Interviewer: A tryptophan on a helix stands out at this site on our target, an anti-sigma factor antagonist from Streptosporangium. The binder is a nanobody, numbered sequentially rather than by antibody convention.

The target sequence is: MRDGAVSHFSVSVTDYRGCSVIALDGELDALSVPLLQQVLGDALARGRTHLVIDVAKLTFCDSTGIWVLAEGHQRAAAAGGRLTLAYVHGVLKRLLEVIRQAGVLPLDVEFITTLEW

The starting nanobody is: QVQLVESGGGMVQPGGSLRLSCAASGFTFSDYWMSWVRRAPGKGPEWVSTIAEDGDRTSYADSVKGRFTISRDNAKNTLYLQMNSLKPEDTALYYCTALSFTQDDDYLDPRLYWGQGTQVTVSS

Backbone model:
């Protein structure tokens, strides 16, 4: 498990058979995205290409945060995997649906409402 | 009134180049992600490229990487797409789009604007 924290944001990683779950807690913005980028890079470097970003405890996400998630998906897809968001809620859900419906960004990210193993 | 007006389309031979422009007005241009989206005959919209508010982040569809370059001039409220090494499969109506990430109190109010499109035709 590769965890980290900065002010108002923490990340915890749990590896399962078949995927890595990266749980976000707090606010994803310009101050915290470097930690997420590092965690994503480390997971990919370890050969973990099926990534689940658990956003149940994510309380804020700005355009920089969305950009990092989109880059993470592209990197996972280039490695033959995918990046999936779990427990998408609130304003993030509405924003992602507008982006997907308009086709204005490559967020080919599956929404999951429940983790099932 | 919000306006996005694309220009620069036309007919070109395979391997040729075109530069598209999108003139924006009626909103604060520098607060928006700007994108190019294309629609080929009989097909749905296909994302081409997006550029962040200040222009320091760009992203491209795999089908155009290395051939197309997105850019913006926030002083002129203008979005550009430089298209090189054009192929017949690039034939489409190219739209300029603008998306904001606005939150007002407890509301998310994303604003999405579309232009009318400019036609690009690549034929041998």
């Amino acid at each position: 498990m590769r965890d980290g924290a900065v002010s108002h944001f923490s990340v915890s990683v749990t590896d399962y058979r078949g995927c890595s779950v990266i749980a976000l807690d707090g606010e994803l913005d310009a101050l915290s995205v470097p930690l997420l980028q590092q965690v994503l890079g480390d997971a990919l470097a370890r050969g973990r290409t099926h990534l689940v970003i658990d956003v149940a405890k994510l309380t804020f996400c700005d355009s920089t945060g969305i950009w990092v998630l989109a880059e993470g998906h592209q990197r996972a897809a280039a490695a033959g995997g995918r990046l999936t968001l779990a427990y998408v809620h609130g304003v993030l859900k509405r924003l992602l649906e507008v982006i997907r419906q308009a086709g204005v960004l490559p967020l080919d990210v599956e929404f999951i409402t429940t983790l099932e193993w | 009134q919000v306006q996005l007006v694309e220009s620069g389309g036309g007919m070109v031979q395979p391997g040729g180049s075109l530069r598209l422009s999108c003139a924006a007005s009626g909103f604060t241009f520098s607060d928006y992600w700007m994108s190019w989206v294309r629609r080929a005959p009989g097909k749905g919209p296909e994302w081409v490229s997006t550029i962040a508010e200040d222009g320091d982040r760009t992203s491209y569809a795999d089908s155009v990487k290395g051939r197309f370059t997105i850019s913006r001039d926030n002083a002129k409220n203008t979005l550009y797409l430089q298209m090189n090494s054009l192929k017949p499969e690039d034939t489409a109506l190219y739209y300029c789009t603008a998306l904001s990430f606005t939150q007002d109190d407890d509301y998310l109010d994303p604003r999405l604007y579309w232009g009318q499109g400019t036609q690009v035709t690549v034929s041998s």

How do they meet?

Designer: Every structure and effect here comes from computational prediction, not measurement. That tryptophan, target W67, lies against binder W33 and the CDR2 loop. The binder's framework meets the target loop around V104, while CDR3 covers target L95, V98 and I99.

Interviewer: Each round builds on the incumbent, the best design so far. Does Q103I, in CDR3, weaken the interaction?

Designer: No, the predicted interaction is essentially unaffected. Glutamine only grazes target F60, whereas isoleucine rests against target V91 and L95. That hydrophobic contact brings no clear benefit, so the incumbent stays.

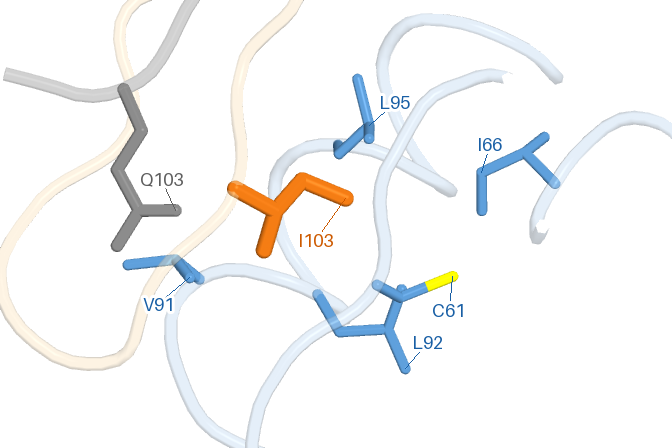
Q103I is shown near target V91 and L95, with the old binder overlaid on the new pose, the old side chain gray, the new one orange and target residues blue. The close-ups each come from a single predicted structure, whose polar contacts are dashed; the description keeps to bonds found in a majority of the models.

Interviewer: How does A52L, in CDR2, alter recognition of the target?

Designer: Predicted recognition worsens sharply. Alanine sits against target W67, but with leucine the binder cannot be placed reliably. There may be room for only a small side chain, and alanine stays.

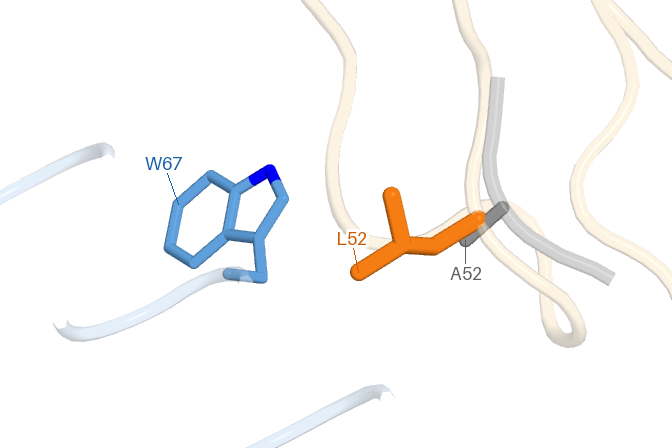
A52L is shown beside target W67.

Interviewer: Imagine the incumbent with only P110E, in CDR3. How would its affinity compare?

Designer: Its predicted affinity is much higher, making it the new incumbent. Both residues touch target V98. Elsewhere, binder W33 gains a hydrogen bond to target S63 and contact with target I99, and binder R57 forms a salt bridge with target E71, although binder F101 leaves I99. Removing proline may let the loop settle differently, and the negative charge may suit nearby target R94.

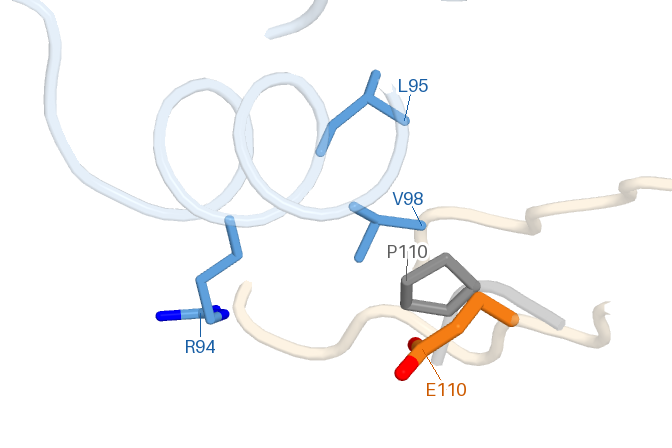
P110E is shown with target R94, L95 and V98.

Interviewer: Does L112H, further along CDR3, favour binding or disfavour it?

Designer: It favours binding in the prediction and is carried forward. Histidine touches target A102, as leucine does. Binder F101 regains target I99, while binder W47 loses target L105, an exchange that doesn't clearly explain the gain.

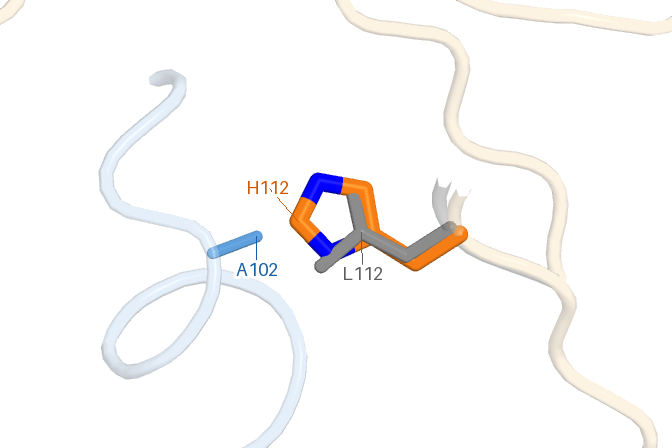
L112H is shown beside target A102.

Interviewer: Does T58M, in CDR2, weaken the interaction?

Designer: No, the modelled interaction is about the same. Either side chain only brushes target W67, which suggests a peripheral position. Threonine stays.

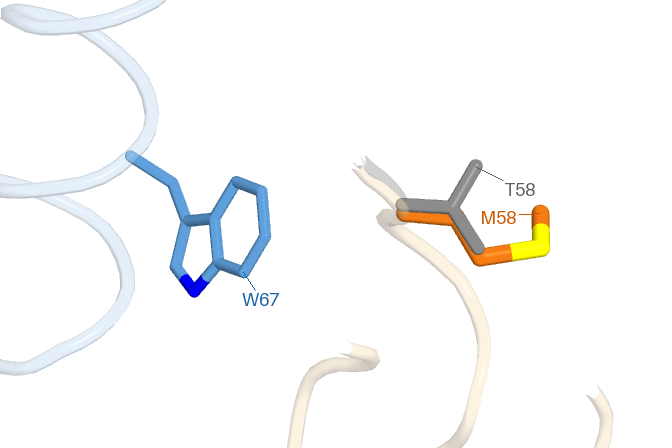
T58M is shown near target W67.

Interviewer: What does Q103M do to recognition?

Designer: Recognition is predicted to worsen, so glutamine remains. In this incumbent, it touches target F60 and V91 and hydrogen bonds to the backbone of target T59. Methionine loses that bond but spreads onto target H89, L92 and L95, and its backbone bonds to that of target C61. Binder F101 and T102 gain contacts too, but binder W33 loses target S63's hydrogen bond and its contact with target I99, and binder L108 leaves target V91. The losses may outweigh the added packing.

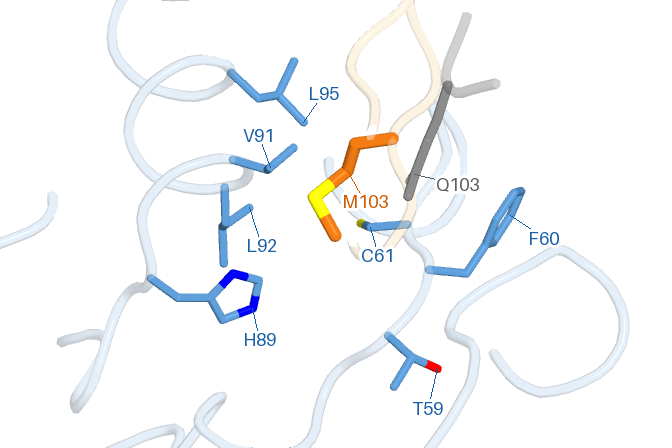
Q103M is shown among target T59, F60, C61, H89, V91, L92 and L95.

Interviewer: Suppose the incumbent carries D54G/L99F. How would affinity compare?

Designer: Expected affinity is higher, and both mutations are kept. In CDR3, leucine only skims target V98, I99, A102 and V104, while the larger phenylalanine settles against this hydrophobic patch. Among other shifts, binder Q103 gains a hydrogen bond to the backbone of target C61. Binder position 54, in CDR2, has no consistent target contact either way. Better filling of the patch is plausible, but the mutations' contributions can't be separated.

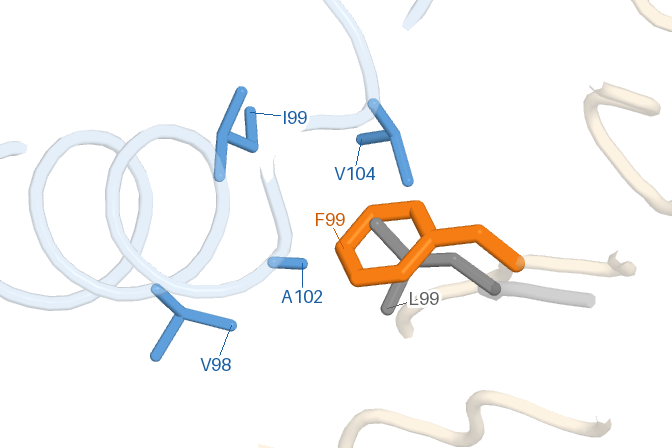
L99F is shown with target V98, I99, A102 and V104.

Interviewer: Is T50M/D106E favourable or unfavourable for binding?

Designer: It is predicted to be strongly unfavourable, and neither is kept. In CDR2, threonine touches target W67 and hydrogen bonds to the backbone of target V104. Methionine keeps W67 and reaches target L105, but lacks the hydroxyl and loses the bond. In CDR3, position 106 keeps its backbone hydrogen bond to target R94. That points toward position 50 without isolating it.

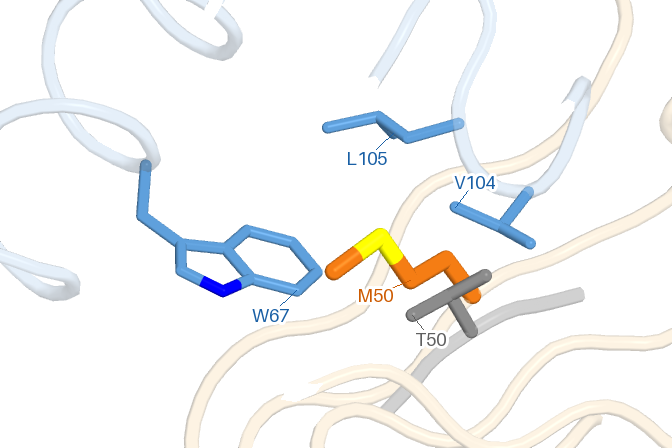
T50M is shown with target W67, V104 and L105.

Interviewer: Does R57K/F101Y weaken the interaction?

Designer: Yes, the computed interaction weakens, so the incumbent holds. Lysine, in CDR2, preserves the contact with target W67 and the salt bridge to target E71. Tyrosine, in CDR3, still touches target L95 but trades packing against target S63 for a hydrogen bond to its backbone. Binder Q103 loses its hold on target F60 and C61. Either mutation could be responsible.

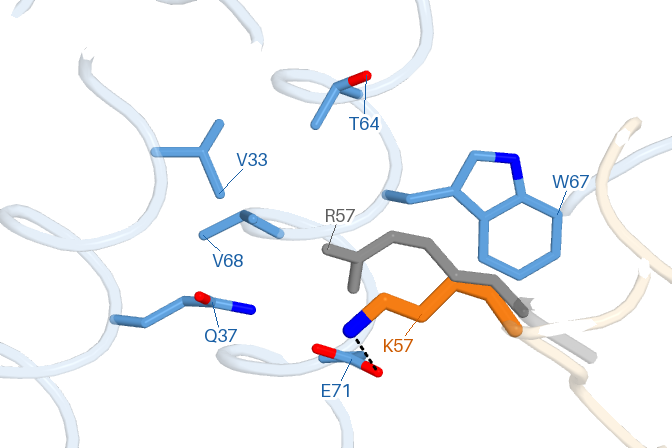
R57K is shown with target T64, W67, V68 and E71.

Interviewer: How does E110L alter recognition?

Designer: Modelled recognition worsens, and glutamate stays. Leucine still touches target V98, but binder F99 loses target A102, and binder Q103 loses its bond to target C61. Since proline and leucine both reach V98 yet trail glutamate, I infer that charge or polarity matters here, beyond simply removing proline.

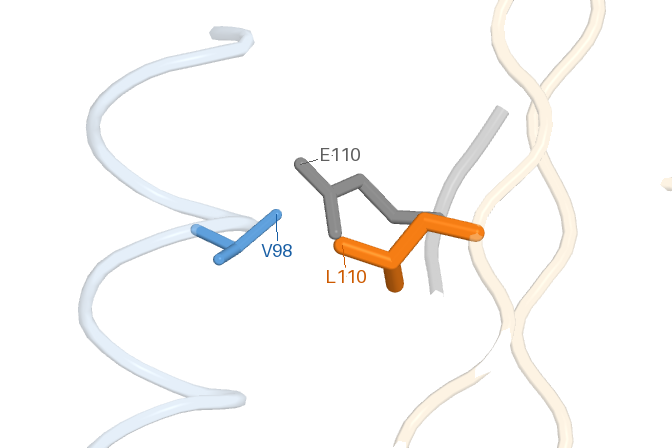
E110L is shown beside target V98.

Interviewer: Picture the incumbent with W33F/D106V. Where would its affinity stand?

Designer: Predicted affinity is lower, so the pair is dropped. The CDR1 tryptophan hydrogen bonds to target S63 and spans target I66, W67, I99, V104 and L105. Phenylalanine, smaller and without the ring NH, only touches S63 and W67. Binder position 106 again keeps its backbone bond to target R94. Losing tryptophan is the likelier cause, though valine may contribute.

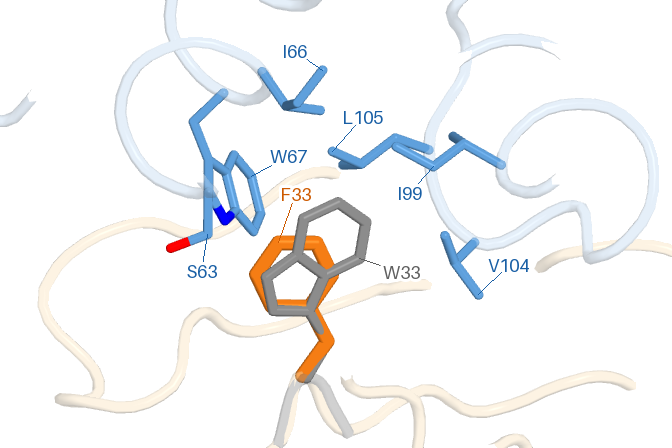
W33F is shown among target S63, I66, W67, I99, V104 and L105.

Interviewer: Does E53Q, in CDR2, favour binding or disfavour it?

Designer: It disfavours predicted binding, so glutamate is retained. Both residues hydrogen bond to target S63, so the contacts leave this unexplained. A charged carboxylate may be the better acceptor.

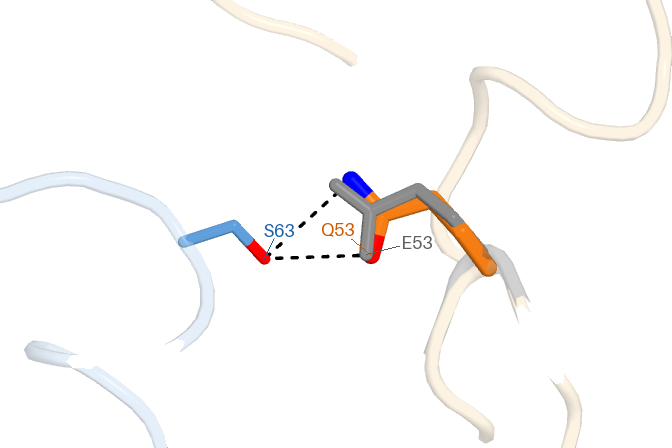
E53Q is shown beside target S63.

Interviewer: Does T58Y/F99V weaken the interaction?

Designer: Yes, the predicted interaction is far weaker, and the incumbent stands. Valine retains target V104 but no longer reaches target V98, I99 or A102. Tyrosine, like threonine, merely grazes target W67. Since binder position 58 tolerates methionine, I suspect the missing phenylalanine ring, without ruling out the tyrosine.

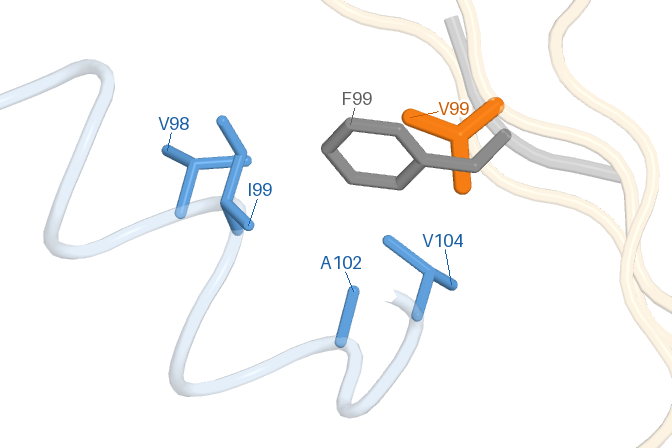
F99V is shown with target V98, I99, A102 and V104.

Interviewer: How does D105N, in CDR3, affect recognition?

Designer: Computed recognition is roughly unchanged. Both side chains scarcely reach target V91, so the charge seems to matter little. Aspartate stays.

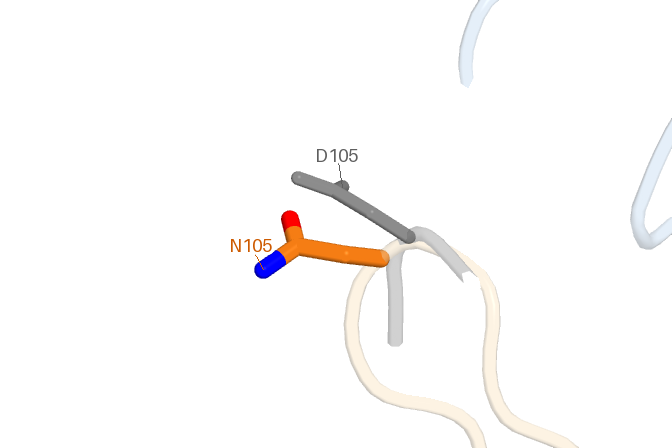
D105N is shown with no target residue close enough to draw.

Interviewer: Imagine R57V as the only difference. How would affinity compare?

Designer: Expected affinity is lower, so arginine remains. Valine touches target W67 and E71 but cannot form arginine's salt bridge with E71, which probably accounts for the drop.

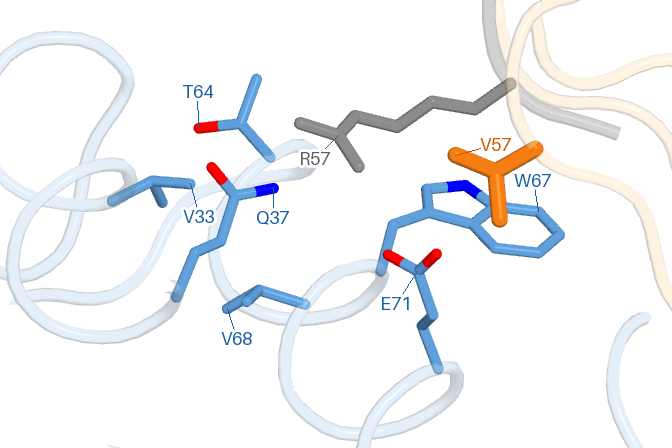
R57V is shown with target T64, W67, V68 and E71.

Interviewer: Which design comes out best overall?

Designer: The one carrying D54G/L99F/P110E/L112H. It is predicted to bind far better than the start, with a confidently modelled interface.

Its sequence is: QVQLVESGGGMVQPGGSLRLSCAASGFTFSDYWMSWVRRAPGKGPEWVSTIAEGGDRTSYADSVKGRFTISRDNAKNTLYLQMNSLKPEDTALYYCTAFSFTQDDDYLDERHYWGQGTQVTVSS

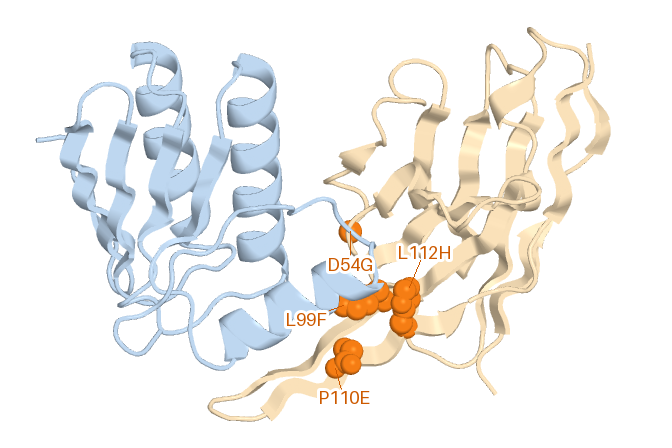
The whole final complex shows the target in pale blue and the binder in pale orange, with side chains that differ from the start as orange spheres.

Interviewer: So what does this target want from a binder?

Designer: The predictions favour large aromatics on its hydrophobic surface: binder W33 between target S63, W67 and I99, and binder F99 over target V98, I99, A102 and V104. Around them, they favour specific polar partners. Binder W47 and T50 bond to the backbone of target V104, binder E53 to target S63, and binder Q103 to the backbone of target C61, while binder R57 pairs with target E71. CDR3 also does better with glutamate at 110 and histidine at 112, for less certain reasons.

On the binder, they argue against bulk at 52 and against removing the charges at 53, 57 or 110. Shrinking 33 or 99 and losing the hydroxyl at 50 also look costly, though that evidence comes from paired mutations. Extra hydrophobic contact alone, as at 103, brings no predicted gain.